The starting design is a nanobody directed at a bacterial carboxypeptidase regulatory-like domain-containing protein. Nothing described here has been made or assayed: the structures and the effects on binding are all predictions.

Target sequence: MPAARNALLAAACLLPAFASAGEIYGRVTFAGASVGEGVEVVAACGARAYPPVKTDKTGGYHLVVDETGKCQLTISYQGETASMGIASYEDAAQADVVLEKKDGKLVARRR

Starting nanobody: QVQLVESGGGSVQPGGSLRLSCVVSGYTISSGATGWFRQVPGKGLEWVSGILGSISLPYYADSVKGRFTISQDNAKNTVYLQMNSLKPEDTAMYYCAAGTYLDFRGPGFDYWGKGTQVTVSS

Modelled complex:
């Protein structure tokens, strides 16, 4: 994992000079219940779409993006995807996601 | 050794269709990101479309949304770009690129093909 090289020292992986890494984190639920482990979450921002991360046992996720501004958060749940808008800041941003079926289609909204 | 080989370019009239293929060897497309860029001589590289391979999640430049469709076939390790309703401004050399994430500007892609020419003219 060379990503930590310049800012590696454990702290530095850390934090590239061109951004305090934008952190986005939260929990994903469906029908009032945690989605559990293994649900894929993607952030795509102006410069790039980042590798997916997976939810933990509690349905929690954590993303690091190297830019600030508007991003689209996409959740892949049970073979369907749903997206919602979110902003990346220099500080960590909490975004809890509610997934629901609307007219037979998976949709996502922020808590 | 990673290789990306584009094919399917050619000449068509405006309104026509072409399907580009990018056959990838030495790199598993379902584990990373693959994208299409294009370049007109004398101009910079322009992002066209990309796909996050693990969940087959597509992304498109605004200029091609609704006309182009990216897809992948993991068994053949091949990415496709279906181009419909082609316009003269789509004329360019089209390059396939692969890497860990989709870099809409290009530099984040580690591997590049040699390109396939698309020409749209009356």
């Amino acid at each position: 994992m060379p990503a930590a090289r310049n800012a590696l020292l454990a702290a530095a992986c850390l934090l590239p000079a061109f951004a305090s890494a934008g952190e986005i984190y939260g929990r994903v639920t469906f029908a009032g219940a945690s989605v559990g482990e293994g649900v894929e979450v993607v952030a795509a921002c102006g410069a790039r779409a980042y590798p997916p991360v997976k939810t933990d046992k509690t349905g929690g996720y954590h993303l690091v993006v190297d830019e600030t501004g508007k991003c689209q958060l996409t959740i892949s749940y049970q073979g369907e995807t749903a997206s919602m808008g979110i902003a990346s800041y220099e500080d960590a941003a909490q975004a809890d996601v509610v997934l629901e079926k609307k007219d037979g289609k998976l949709v996502a909204r922020r808590r | 050794q990673v290789q990306l080989v584009e094919s399917g370019g050619g000449s068509v009239q405006p309104g026509g269709s072409l399907r580009l293929s990018c056959v990838v060897s030495g790199y598993t497309i379902s584990s990373g990101a693959t994208g299409w860029f294009r370049q007109v001589p004398g101009k910079g590289l322009e992002w066209v479309s990309g796909i996050l391979g693990s969940i087959s999640l597509p992304y498109y430049a605004d200029s091609v949304k609704g006309r182009f469709t990216i897809s992948q076939d993991n068994a053949k390790n091949t990415v496709y770009l279906q181009m419909n309703s082609l316009k003269p401004e789509d004329t360019a050399m089209y390059y396939c690129a692969a890497g860990t994430y989709l870099d809409f500007r290009g530099p984040g892609f580690d591997y590049w093909g040699k390109g396939t020419q698309v020409t749209v003219s009356s």

Residues are numbered sequentially along each chain, not by an antibody scheme. The binder's CDR2 lies across the target's strands, with L52 on target V42, I55 on target E40 and S76, L57 on target V42 and T74, and Y59 on target A44 and A49. In CDR3, Y101 rests against target R48, Y50 and P51, while L102 and F104 form backbone-to-backbone hydrogen bonds with target A49 and A47, respectively. Every substitution is in the binder, and each trial is compared with the baseline, the best design up to that point.

## Trial 1

Q: What does L52I/S54R do in CDR2?

A: It outperforms the starting design in silico by a wide margin and becomes the baseline. S54 only grazes target E40 and P52, whereas the long, positive R54 forms a salt bridge with E40, lies against P52 and hydrogen-bonds to its backbone. Binder residue 52 moves from target V42 to A49 and P52, and binder F104 also picks up A49. The charge pairing is a likely contributor, though the substitutions are not separated.

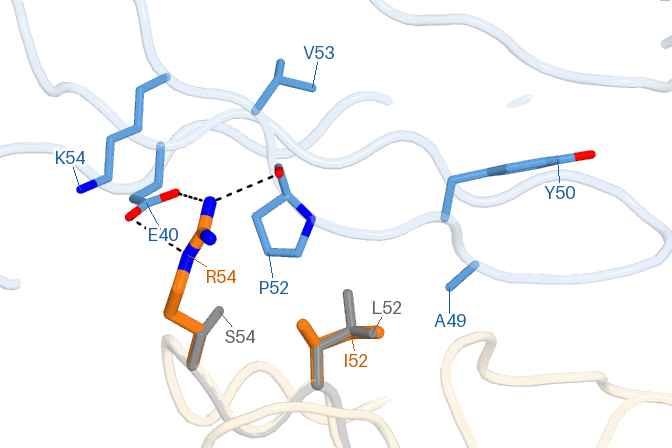
L52I/S54R near target E40, A49 and P52, with old side chains gray, new ones orange and target residues blue. Each close-up shows one of several predicted models, with close polar atoms joined by dashes; the text counts only contacts that most of the models share.

## Trial 2

Q: How does I55T/D103E fare, with a change in each loop?

A: It comes out far behind in the prediction. In the baseline, I55 leans on target E40 and D103 brushes target A47 and R48. Threonine offers less nonpolar surface and glutamate lengthens the acidic side chain, but the variant has no reliable pose to show which matters.

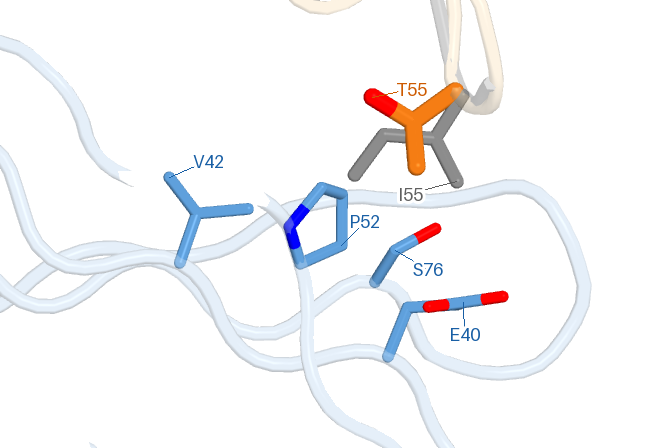
I55T beside target E40, V42, P52 and S76.

## Trial 3

Q: What about the chemically conservative R54K/F104Y?

A: This pair underperforms badly in silico, and its placement is uncertain. Lysine keeps the charge but lacks arginine's broad hydrogen-bonding group, which may matter at target E40 and P52. Tyrosine adds a hydroxyl to the ring that covers target A47, R48 and A49. Either could be responsible.

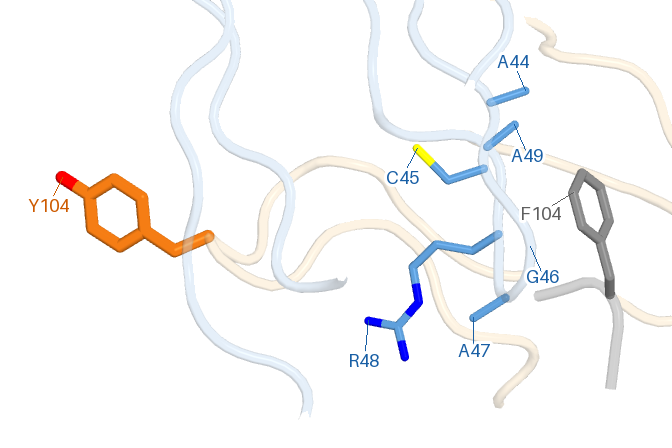
F104Y beside the target stretch from A44 to A49.

## Trial 4

Q: What happens when Y59D/F104I replaces two aromatic residues?

A: The design falls far behind in the prediction, without a dependable pose. Binder Y59 covers target A44 and A49, whose methyl groups offer nothing to a charged aspartate. Isoleucine keeps binder position 104 nonpolar but gives up the flat ring that lay along target A47 to A49.

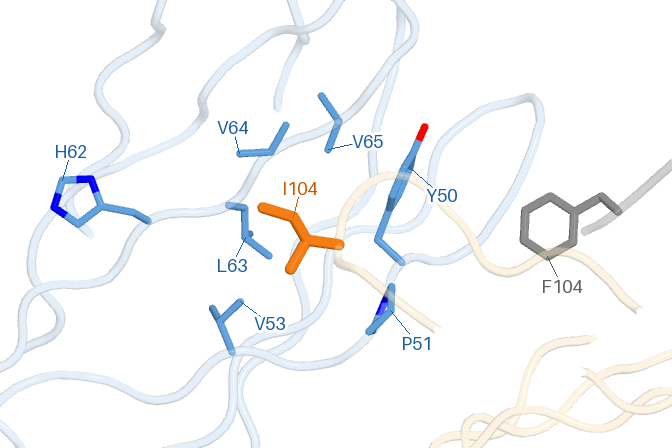
F104I with target Y50, P51, V53 and H62 to V65.

## Trial 5

Q: How does CDR3 respond to Y101Q/F104W?

A: In silico, the variant underperforms heavily. Glutamine removes the ring resting on target R48, Y50 and P51, and tryptophan enlarges the one beside target A47. Crowding or lost packing is conceivable, but no trustworthy complex emerges to show either.

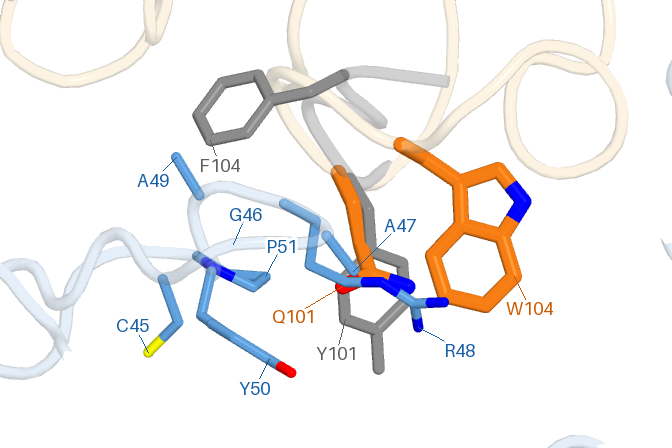
Y101Q/F104W along target C45 to P51.

## Trial 6

Q: What follows from I52V/R54E, which includes a charge reversal?

A: It comes out well behind in the prediction, by a large margin. The salt bridge to target E40 gives way to two negative charges close together, and the hydrogen bond to the target P52 backbone disappears. The shorter V52 still touches P52 but loses target A49. Repulsion is a plausible cause, with thinner packing perhaps adding to it.

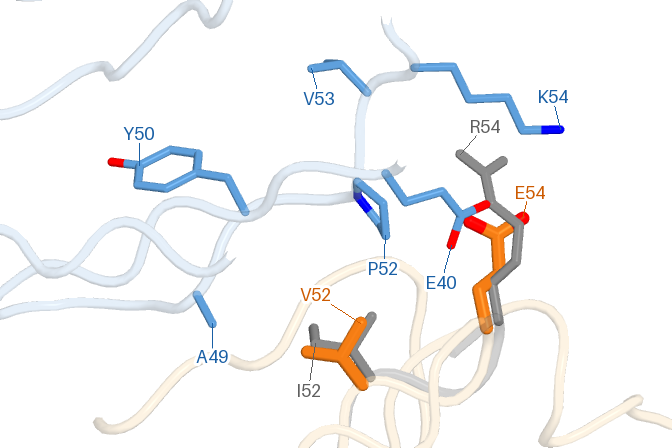
I52V/R54E near target E40, A49 and P52.

## Trial 7

Q: What if leucine and phenylalanine trade places, as in L102F/F104L?

A: The swap greatly underperforms the baseline in silico and cannot be placed with confidence. These binder residues supply the backbone hydrogen bonds to target A49 and A47. Since the composition is unchanged, side-chain shape at each position seems to matter beyond overall hydrophobicity.

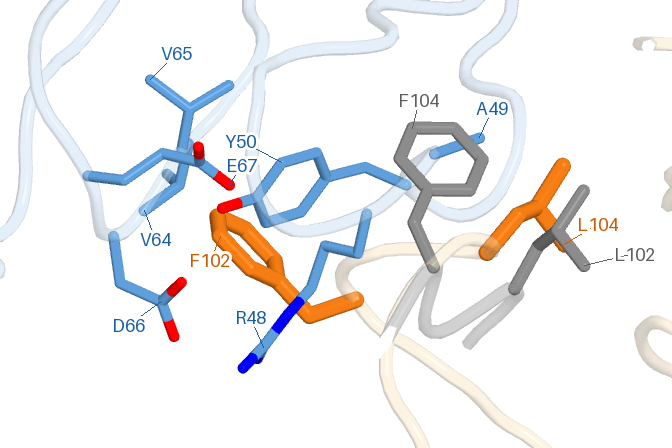
L102F/F104L with target R48 to Y50 and V64 to E67.

## Trial 8

Q: Where does I55R/L102I leave the design?

A: Far behind in the prediction. Arginine might in principle pair with target E40, which I55 touches, but no credible pose supports that. Isoleucine branches closer to the backbone than leucine and could disturb the hydrogen bond from binder position 102 to target A49.

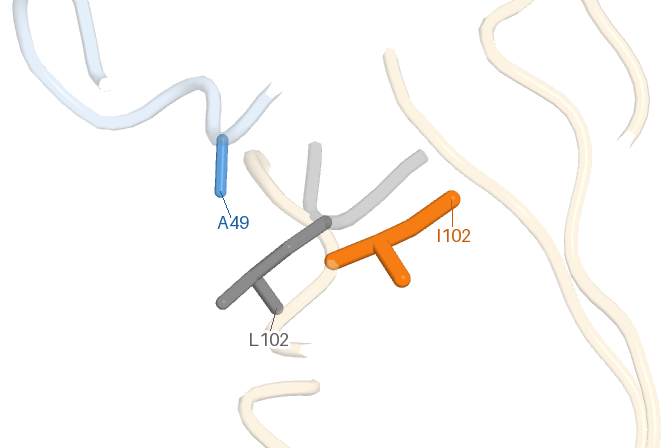
L102I next to target A49.

## Trial 9

Q: What is the effect of Y59L/R105F?

A: The pair underperforms severely in silico, leaving the pose unresolved. R105F removes a positive charge close to target R48, which ought to ease repulsion. Leucine, however, may cover target A44 and A49 less well than the tyrosine ring, and any benefit at binder position 105 stays hidden.

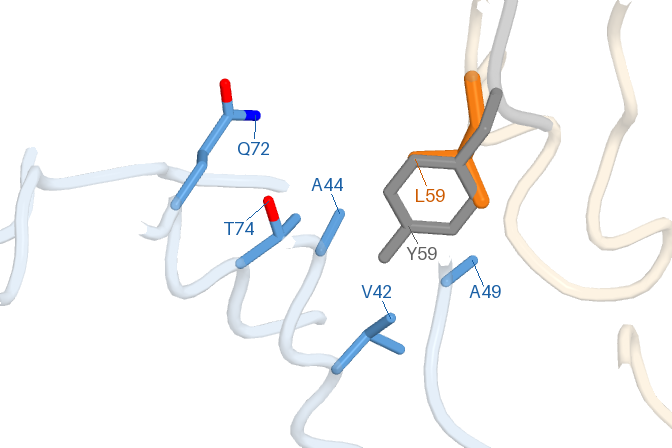
Y59L among target V42, A44, A49, Q72 and T74.

## Trial 10

Q: How does D103E/F109W compare?

A: It lands far behind in the prediction, with no settled pose. Binder D103 only skims target A47 and R48, and F109 has no lasting contact, so the contacts do not explain the loss. D103E also features in trial 2, which casts suspicion on it without isolating it.

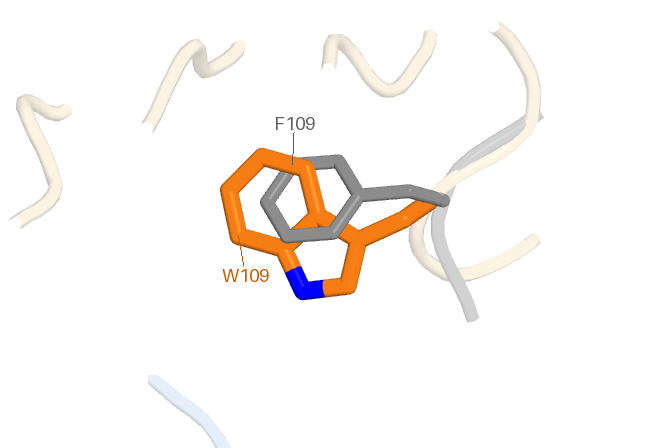
F109W, with no target residue close enough to be drawn.

## Trial 11

Q: What comes of replacing two arginines through R54N/R105K?

A: The result underperforms by a long way in silico, and the binder shifts on the target. The short, neutral N54 still meets target P52 but loses both the hydrogen bond to its backbone and the salt bridge to E40. K105 merely grazes target A47. As in trial 6, losing the E40 pairing accompanies a large drop.

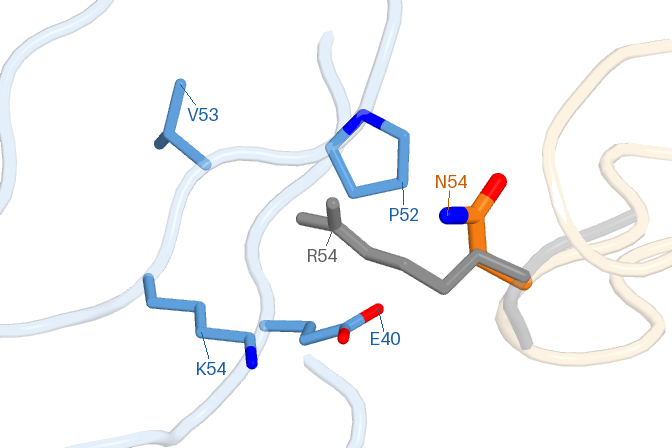
R54N near target E40, P52, V53 and K54.

## Trial 12

Q: What does Y101V/P107D do in CDR3?

A: It comes out ahead in the prediction and becomes the baseline. Valine keeps contact with target R48 but gives up Y50 and P51, and D107 has no steady contact, just like the proline before it. Nearby, binder D103 now rests against target R48 in a salt bridge and binder R105 pairs with target E67, while F104 loses its packing on target R48 and A49. The gain may come indirectly, from a loop adjustment that matches up charges.

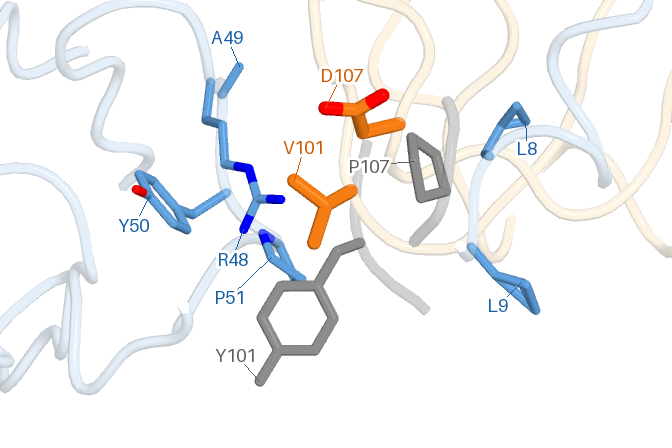
Y101V/P107D with target L8, L9 and R48 to P51.

## Trial 13

Q: What happens with I55Y/V101Y, which restores one tyrosine and adds another?

A: It underperforms sharply in silico and yields no convincing pose. Tyrosine may be too bulky where I55 meets target E40. Binder Y101 was accommodated earlier, which points toward position 55, although that was before P107D entered the loop.

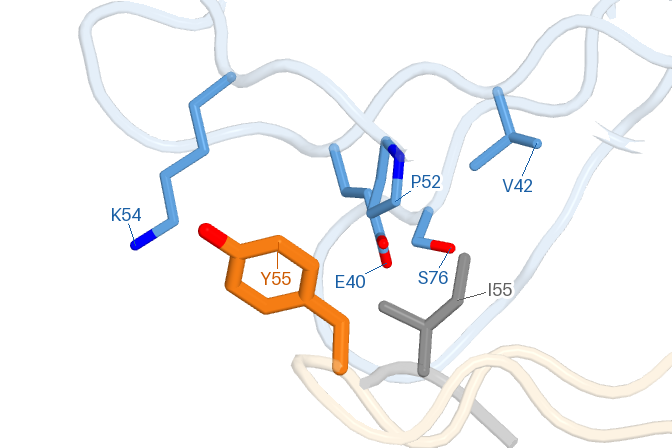
I55Y near target E40, V42, P52, K54 and S76.

## Trial 14

Q: How does the nonpolar pair I55L/F109M fare?

A: It outperforms the baseline in silico and takes its place. Where I55 touches only target E40, leucine, branching farther from the backbone, also reaches P52 and S76. M109 has no steady target contact, nor did F109. Binder F104 gains target G46 and regains R48, while R105 loses target A47 and the E67 salt bridge. Better packing may explain the gain, though an indirect effect of M109 remains possible.

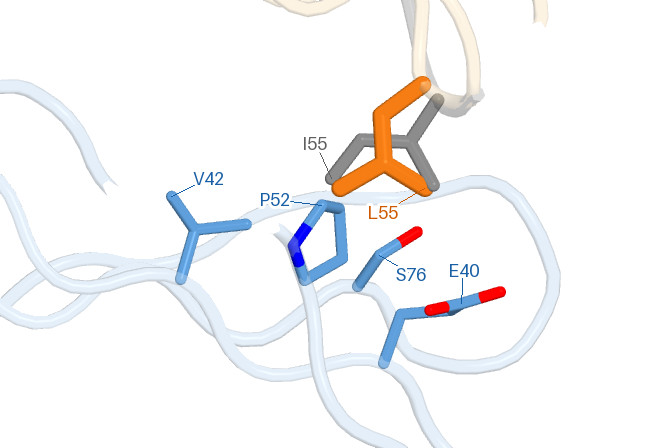
I55L among target E40, V42, P52 and S76.

## Trial 15

Q: What does L55M/L57Y bring to CDR2?

A: It comes out far behind in the prediction. M55 keeps leucine's partners and adds target V42 and T74. Y57 leaves V42, lies against target T74 and T81, and hydrogen-bonds to target Q72 and S83. Elsewhere, binder F104 loses target G46 and R105 regains target A47. These contacts do not readily explain the drop, and they show that touching more of the target need not improve a design.

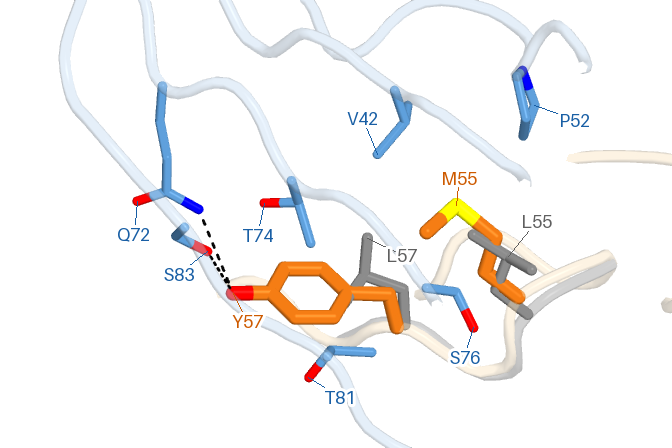
L55M/L57Y with target V42, P52, Q72, T74, S76, T81 and S83.

## Trial 16

Q: And L55Y/F104N?

A: This variant greatly underperforms in silico, with no reliable placement. Tyrosine again adds bulk at binder position 55, as in trial 13. Meanwhile a small, polar asparagine replaces the ring that spans target G46 to A49, so both loops may lose their fit.

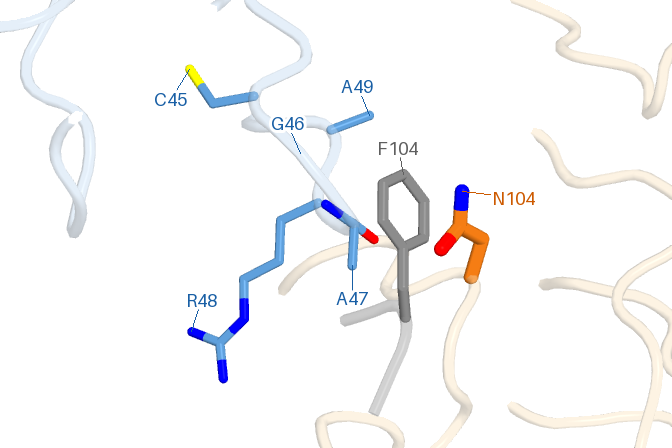
F104N beside target C45 to A49.

## Trial 17

Q: What is the outcome of Y59K/R105M?

A: The prediction puts it far behind, and its pose is uncertain. Methionine removes the like charge near target R48, but lysine brings a charge to the nonpolar patch of target A44 and A49. Acidic, aliphatic and basic replacements for binder Y59 have now all accompanied large losses, suggesting that its ring matters.

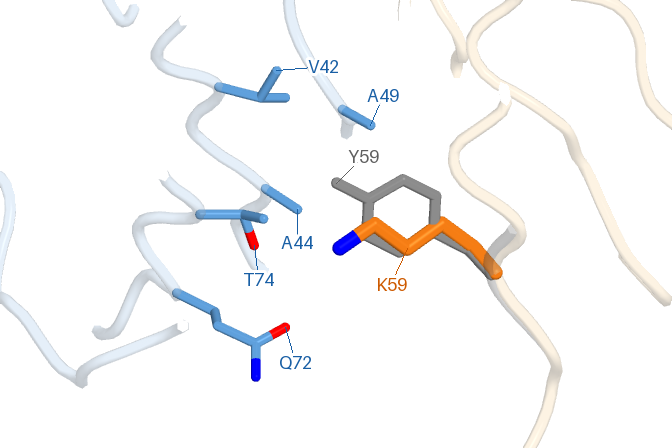
Y59K near target V42, A44, A49, Q72 and T74.

## Trial 18

Q: How does V101A/F104Y perform?

A: It underperforms by a large margin in silico. Binder V101 rests on target P51 in the current baseline, and alanine keeps that contact. Y104 retains target G46, A47 and R48 and the backbone bond to A47, but loses A49. So modest a contact change hardly accounts for the drop, though F104Y is also part of the loss in trial 3.

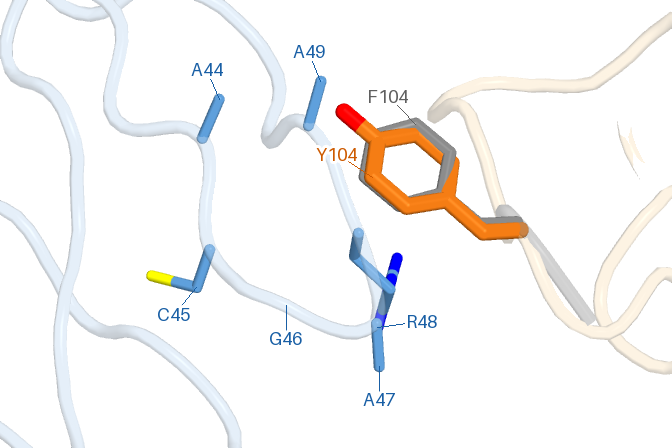
F104Y along target A44 to A49.

## Trial 19

Q: What happens when T100D/F104R adds opposite charges to CDR3?

A: It comes out behind in the prediction, though less drastically than the other variants at position 104. D100, like threonine, only brushes target P51. R104 keeps the backbone bond and packing with target A47 and hydrogen-bonds to the G46 backbone, but gives up packing on G46, R48 and A49. Binder V101 loses target P51, while R105 recovers target A47 and the E67 salt bridge. The new polar contacts may partly offset the lost packing.

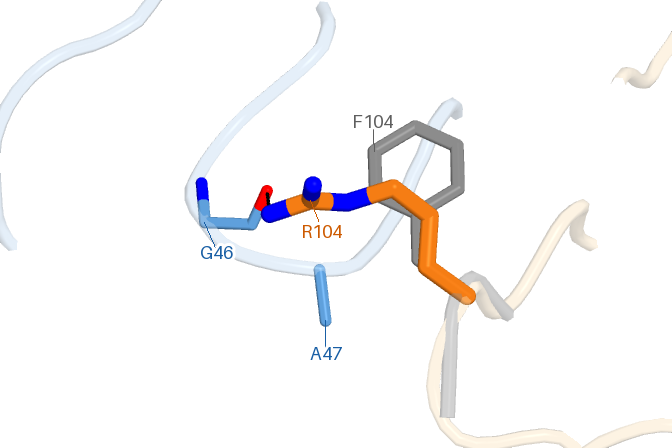
F104R beside target G46 and A47.

## The resulting design

The best design is the baseline from trial 14, carrying L52I/S54R/I55L/Y101V/P107D/F109M. It far outperforms the start in silico, and its interface is predicted with confidence.

Final nanobody: QVQLVESGGGSVQPGGSLRLSCVVSGYTISSGATGWFRQVPGKGLEWVSGIIGRLSLPYYADSVKGRFTISQDNAKNTVYLQMNSLKPEDTAMYYCAAGTVLDFRGDGMDYWGKGTQVTVSS

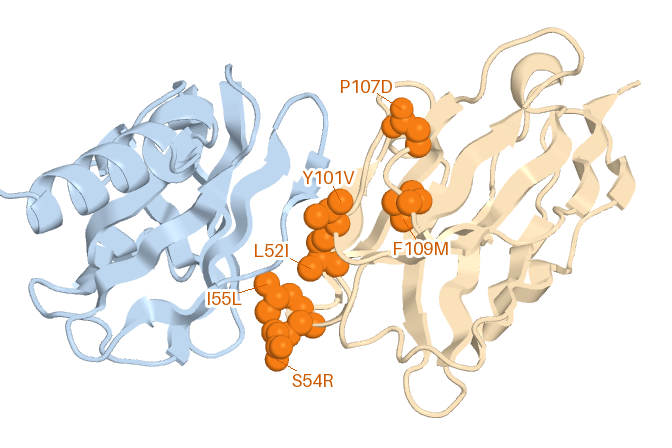
The whole final complex, with the target pale blue, the binder pale orange and side chains that differ from the start as orange spheres.

## What this target wants

Because substitutions come in pairs, individual preferences are inferences. In CDR2, the predictions favor arginine at binder position 54, paired with target E40 and lying on P52. Around it they favor medium-sized nonpolar side chains: I52 on target A49 and P52, L55 on target E40, P52 and S76, and L57 on target V42 and T74. The ring of binder Y59 covers target A44 and A49.

In CDR3, they favor L102 and F104, hydrogen-bonded through their backbones to target A49 and A47, with the phenyl ring spread over G46 to A49. Binder D103 supplies a short acidic partner for target R48, and V101, introduced together with D107, sits on target P51.

The predictions argue against an acidic or short neutral residue at binder position 54, tyrosine at 55, and replacing Y59, L102 or F104. Even the conservative R54K, D103E and F104Y appear only in designs that fall far behind. Binder R105 remains near the like charge of target R48, but no variant that replaces it comes out ahead in the prediction.